Client: What surface does this nanobody cover on its target, a Blastopirellula signal transduction histidine kinase dimerisation/phosphoacceptor domain-containing protein?

Target sequence: MTADNGATSADAAARKEQLRQLGHDIKSYLGVVTMGFQALDGAKGDPEEFAELFGIIQEDGIKPLKQTVLDMVKLACEEE

Starting nanobody: EVQLVESGGGLVQAGGSLRLSCVASGIAVSELNIAWYRQPPGNERDWVATIQNGKDFGADSVKGRFTVSRDNAKNTLYLQMNSLEPEDTATYYCWDTLNEIWGQGTLVTVSS

Structure prediction before any mutation:
Amino acid sequence: MTADNGATSADAAARKEQLRQLGHDIKSYLGVVTMGFQALDGAKGDPEEFAELFGIIQEDGIKPLKQTVLDMVKLACEEE
Amino acid sequence: EVQLVESGGGLVQAGGSLRLSCVASGIAVSELNIAWYRQPPGNERDWVATIQNGKDFGADSVKGRFTVSRDNAKNTLYLQMNSLEPEDTATYYCWDTLNEIWGQGTLVTVSS
């Protein structure tokens, strides 16, 4: 055991909070995708609404989800 | 910790209106992806409506009749149901995608 247990404990707490936040973000973006696809079924007769929802799914769901997953993998593996 | 409590269900005549409430606790409703679902008697739970980026979206069967809104100050999601029909009879649930939590449901019965 090192003499710097306090700093190690603070590092572990910071890492746990980072993982918690990333997990929250992943679930949030998955929610956008899930709800977006439900709404797409309701918009199938309205091309403008369909296109708007498709854009929301991609820009507010899929893209940030991909980035958040990459950030989580980096944190979990201690890679940049 | 996160709880969803629905209310506002009841018996209403066809053509009538009801407003359902889903009160969230343990987290701000603005941070949730909450949607309304319903389960007609003897059937599976179906998506009804949601709000995304300030816009409400609904299934074809309720579009134009049901509107979702959010009141952040009261931490509440609303479902305004107009022009109700007997086929709208169901138990209505709010669902939080983030925590995968359902409310207990509120029964809506629409009589002809």

Consultant: The modelled site is a helical surface mixing hydrophobic side chains, glycines and charged residues. All structures and binding outcomes here are computed, with none measured in an assay. Numbering is sequential along each chain, not by an antibody scheme. Each variant is compared with the parent, the best design so far.

Client: Quick check on K55R+L98I: predicted gain, loss, or wash?

Consultant: A wash. The substitutions preserve a positive charge in the binder's CDR2 loop and a hydrophobic side chain in CDR3. Neither design is placed reliably on the target, so contacts offer no explanation. The starting design remains the parent.

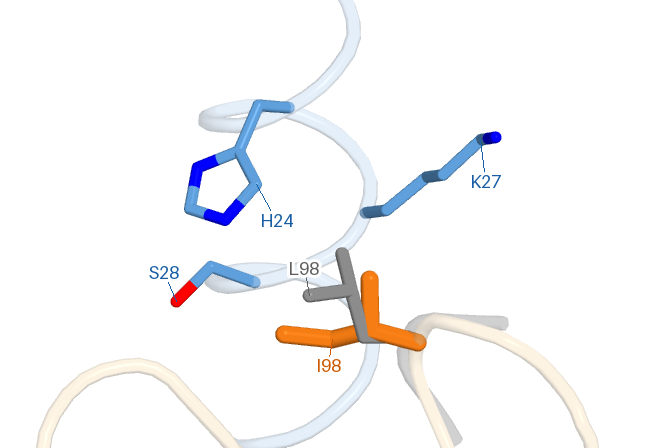
L98I near target H24, K27 and S28, with the old side chain gray, the new one orange and target residues blue. Dashes in these pictures mark polar contacts in a single prediction; a bond that most other predictions lack is treated as absent in the text.

Client: Is N53Y predicted to improve on the parent?

Consultant: No, it is roughly equal. An aromatic ring replaces a small amide in CDR2, but the binding orientation stays uncertain. The parent stands.

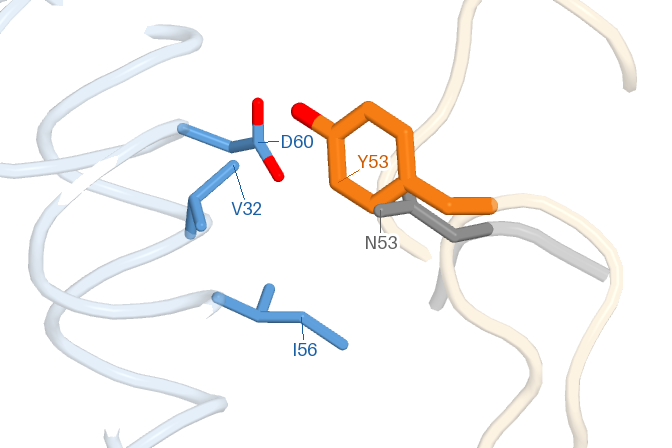
N53Y with target V32, I56 and D60.

Client: How should N33V+N53R rank against the parent in predicted binding?

Consultant: Above it, and a defined pose emerges. In CDR1, V33 rests against target G31, V32 and M35, a nonpolar patch that plausibly suits valine better than asparagine. In CDR2, R53 lies against target I56 and forms a salt bridge with target D60. Both carry forward, though their contributions cannot be separated.

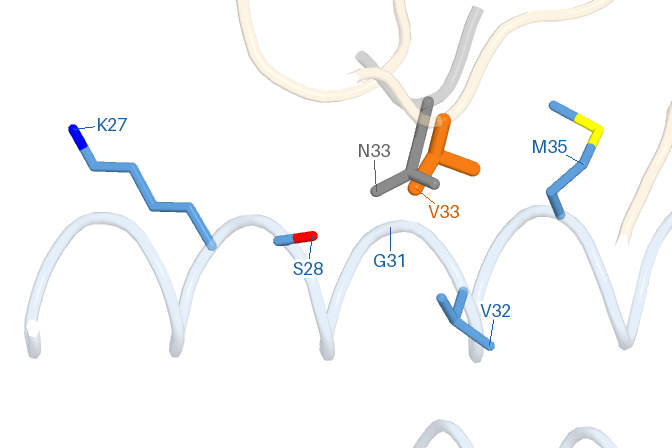
N33V with target K27, S28, G31, V32 and M35.

Client: Q52L+L98V: gain, loss, or wash?

Consultant: A large predicted gain. Binder L52 keeps glutamine's contacts with target V32 and I56 and adds M35, probably matching that hydrophobic patch better. The shorter V98 keeps leucine's contact with target K27 and adds S28. Either or both could be responsible, and the pair joins the parent.

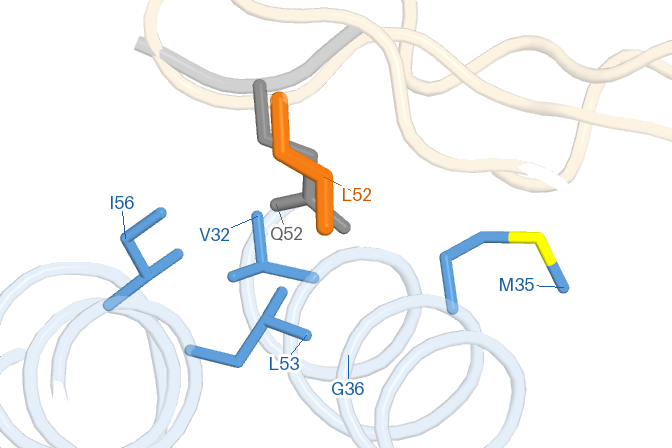
Q52L with target V32, M35, G36, L53 and I56.

Client: Is K55L expected to be an improvement?

Consultant: No, about equal. Leucine still touches target E52 but gives up lysine's salt bridge to it, suggesting that this charge pair adds little net benefit. K55 stays.

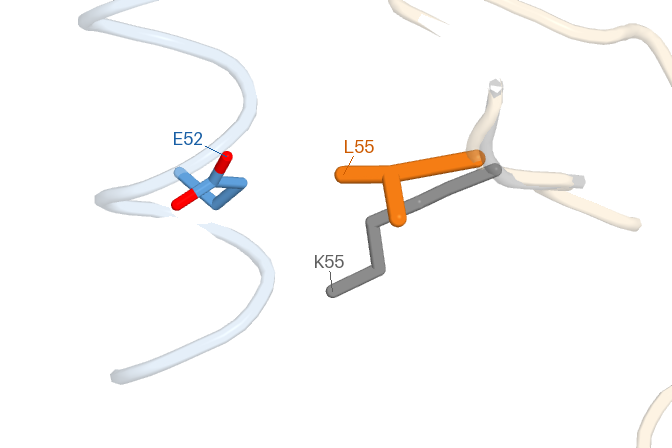
K55L with target E52.

Client: Where does V33G+R53G rank against the parent?

Consultant: Below it in predicted binding, so it is dropped. Without side chains, G33 only grazes target G31 and M35, and G53 loses the salt bridge to target D60 and most contact with I56. Binder L52 also loses target I56, and V98 loses target S28. A new hydrogen bond from binder E31 to target H24 apparently cannot offset the thinner packing.

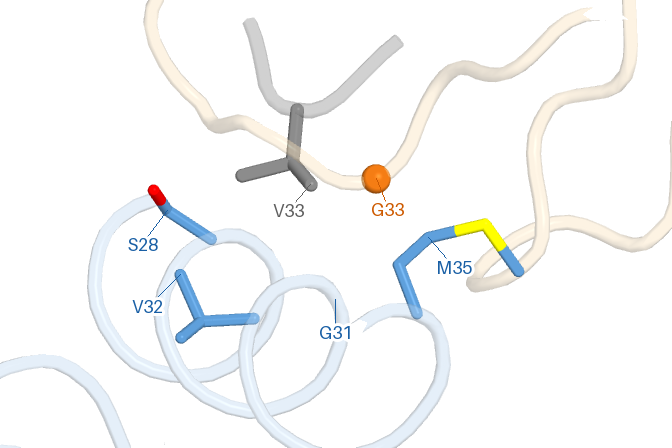
V33G with target S28, G31, V32 and M35.

Client: Quick check on D56G: gain, loss, or wash?

Consultant: A predicted gain, and G56 enters the parent. Neither residue at this CDR2 position touches the target consistently, so contacts do not explain it. Glycine might ease the loop's conformation, or removing a negative charge might help near an acidic surface, but both ideas are conjecture.

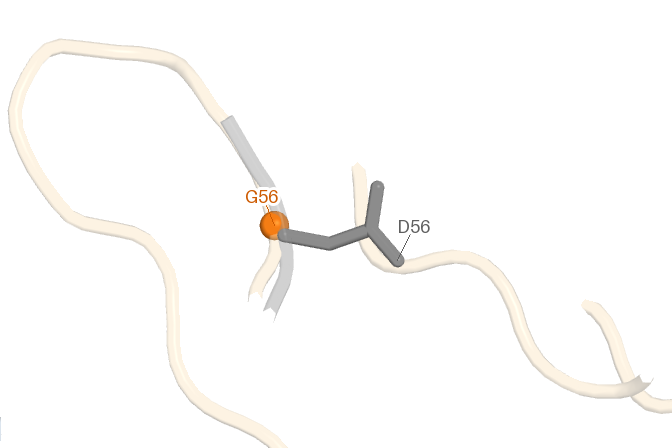
D56G, with no target residue close enough to draw.

Client: Is V33H+K55R predicted to improve on the parent?

Consultant: No, it is a step backward, and neither is kept. H33 hydrogen-bonds to target S28, including its backbone, but gives up valine's packing with G31 and M35. R55 keeps the salt bridge to target E52 and adds one to E49, while binder A35 and W95 gain contact with target M35. Losing valine's compact fit may outweigh these additions, although the pair does not isolate that effect.

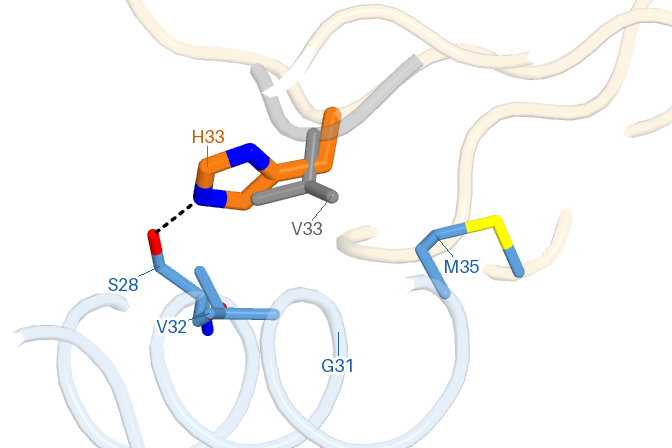
V33H with target S28, G31, V32 and M35.

Client: How should L52Y+V98L rank in predicted binding?

Consultant: Far below the parent, which stands. Y52 keeps target V32 and I56 and hydrogen-bonds to target D60, but loses M35. L98 touches target H24, K27 and S28, just as valine does. Binder V33 also loses target S28, and R53 loses target I56, suggesting that extra bulk at one or both positions disturbs neighboring packing.

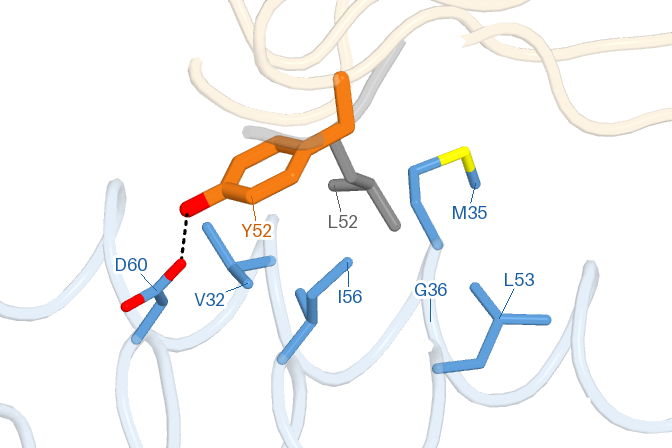
L52Y with target V32, M35, G36, L53, I56 and D60.

Client: E100L: predicted gain, loss, or wash?

Consultant: A wash, so E100 stays. Neither glutamate nor leucine makes lasting target contact from this CDR3 position, so the added hydrophobic surface presumably has no partner.

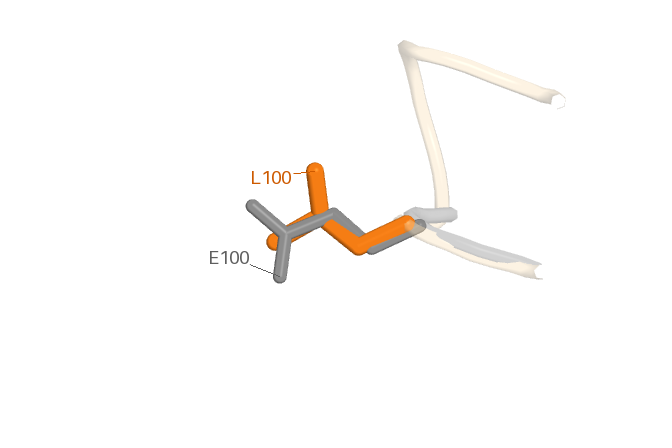
E100L, with no target residue close enough to draw.

Client: Is G54D expected to bind better than the parent?

Consultant: No, about the same. This CDR2 position has no persistent target contact either way. Neighboring binder R53 gains packing against target D60 without evident benefit, and G54 stays.

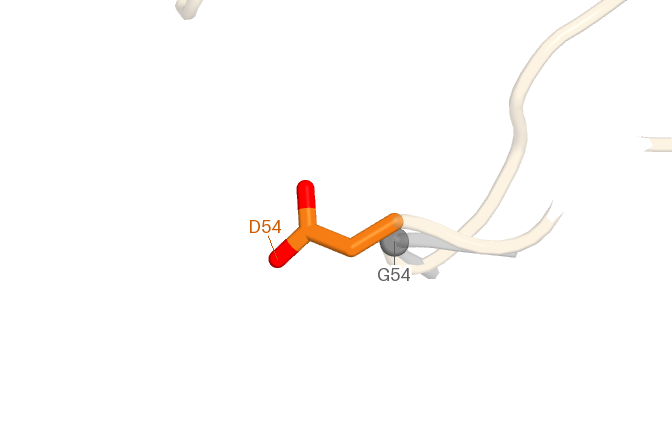
G54D, with no target residue close enough to draw.

Client: Where do the predictions place V33T+R53F?

Consultant: Below the parent, so it is dropped. Threonine resembles valine in shape but is more polar, and it keeps target G31 and M35 while losing S28 and V32. F53 meets target V32, I56 and D60 but cannot form arginine's salt bridge. Binder L52 loses target V32 too. Poorer central packing, the missing charge or both may be responsible.

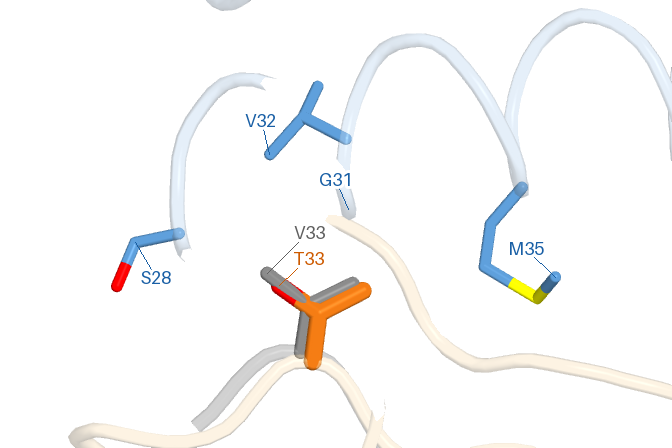
V33T with target S28, G31, V32 and M35.

Client: Quick check on T50I+R53M: gain, loss, or wash?

Consultant: A predicted wash, leaving the parent unchanged. In CDR2, I50 touches target M35 as threonine does, and M53 lies against target I56 and D60 without a salt bridge. Target M35 gains binder W47 but loses V33 and L52, and L52 also loses target V32. The salt bridge and those contacts therefore seem replaceable, at least in this combination.

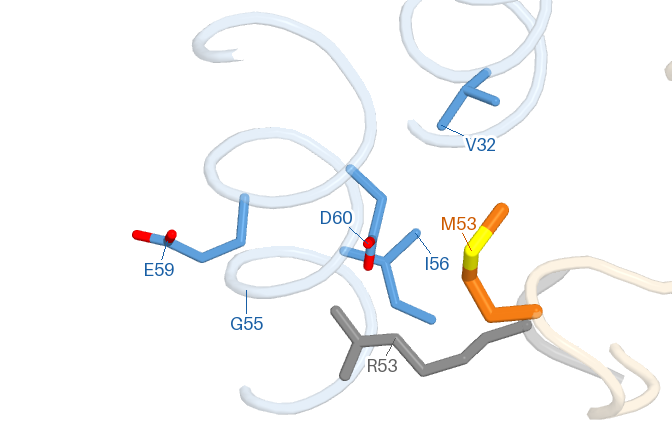
R53M with target V32, G55, I56, E59 and D60.

Client: Is E31Q a predicted improvement?

Consultant: No, roughly equal, and E31 stays. This CDR1 glutamate only brushes target H24 and S28. Q31 hydrogen-bonds to target H24 through its own backbone, an interaction that needs no particular side chain and seems to add little.

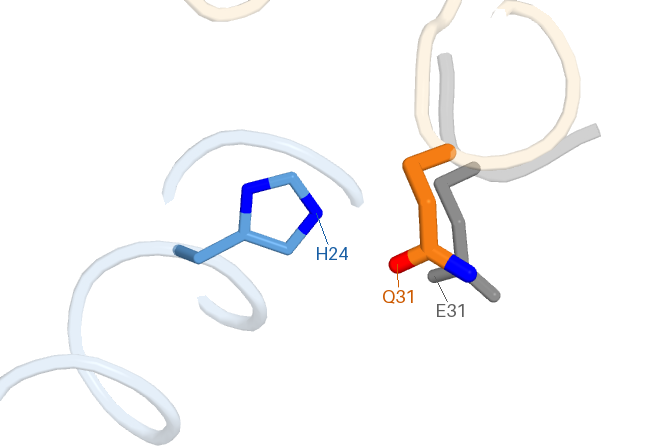
E31Q with target H24.

Client: How should V33L+R53T rank against the parent?

Consultant: Below it in modelled binding, so neither carries forward. L33 keeps target G31, V32 and M35 but loses S28. T53 touches target D60, with neither the salt bridge nor the I56 contact. Binder T97 gains target G31, but L52 loses target V32 and I56. Lengthening one side chain while shortening the other may unsettle the leucine's fit.

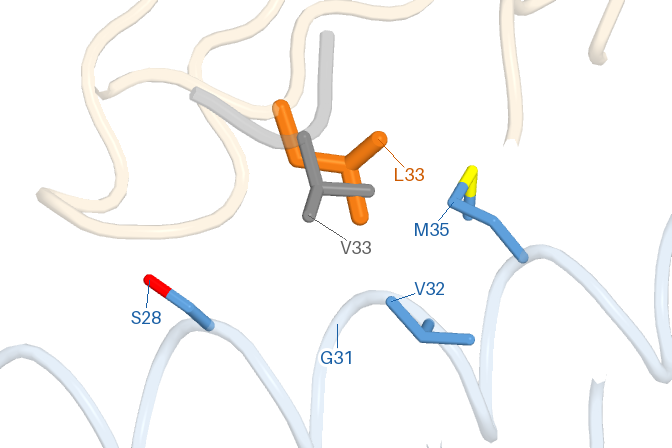
V33L with target S28, G31, V32 and M35.

Client: T97A: predicted gain, loss, or wash?

Consultant: A wash. Trimming this CDR3 side chain trades packing against target M35 for a faint contact with G31. Other binder residues also cover that methionine, which may make threonine dispensable. The parent keeps T97.

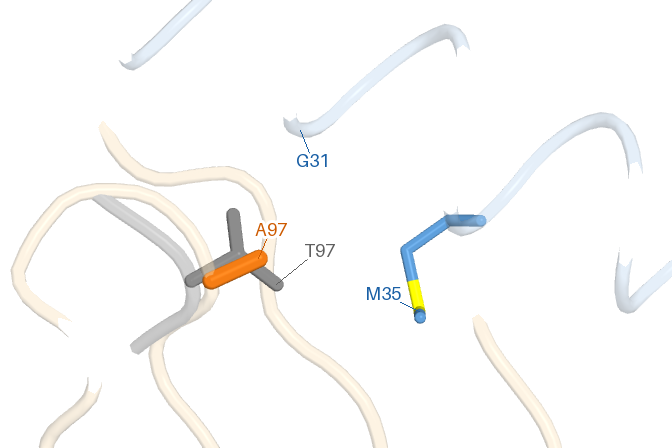
T97A with target G31 and M35.

Client: Is A35Y+L52E predicted to improve on the parent?

Consultant: No, it is a large step backward and is dropped. The binder can no longer be placed reliably. In the parent, CDR1 residue A35 just reaches target M35, while L52 sits against target V32, M35 and I56. Burying a charge there would probably be costly, and tyrosine might crowd the interface, but no dependable contacts distinguish these explanations.

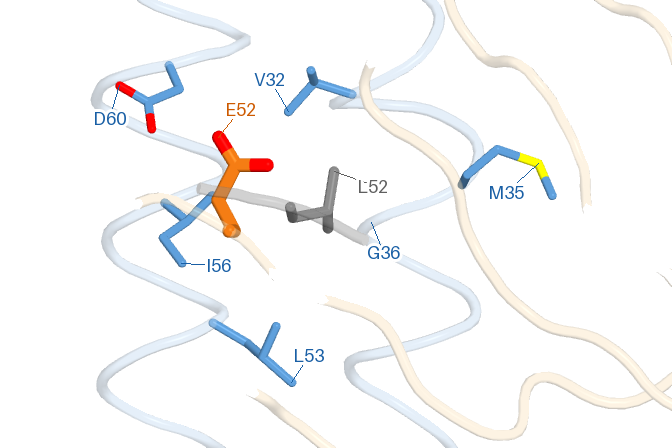
L52E with target V32, M35, G36, L53, I56 and D60.

Client: Which design comes out best overall?

Consultant: The one carrying N33V+Q52L+N53R+D56G+L98V. Its predicted binding is far better than the starting design's, with moderate confidence in the interface.

Final sequence: EVQLVESGGGLVQAGGSLRLSCVASGIAVSELVIAWYRQPPGNERDWVATILRGKGFGADSVKGRFTVSRDNAKNTLYLQMNSLEPEDTATYYCWDTVNEIWGQGTLVTVSS

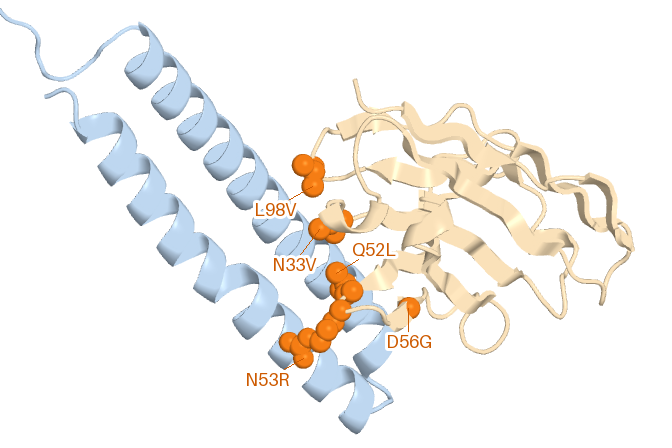
The final complex, with the target pale blue, the binder pale orange and side chains that differ from the start as orange spheres.

Client: What does this target want from a binder?

Consultant: The predictions favor modestly sized hydrophobic side chains over target G31, V32, M35 and I56, supplied by binder V33 and L52. Beside them, they favor a long, flexible residue at binder position 53: arginine reaches target I56 and D60, and methionine ranks level when paired with T50I. Binder V98 covers target H24, K27 and S28. These preferences come from paired substitutions, whereas the advantage of glycine over aspartate at binder position 56 is isolated, though unexplained.

Unvaried residues extend the modelled interface. The aromatic binder residue W47 meets target Q38 and A39, and F57 meets target A39, E49, L53 and I56. Binder D60 and K63 contact target G42, with K63 also forming a salt bridge to target E49.

The predictions disfavor the combinations that put glycine, a polar residue or leucine at binder position 33, and especially those with tyrosine or glutamate at 52. They favor preserving the close nonpolar fit over trading it for extra hydrogen bonds or salt bridges.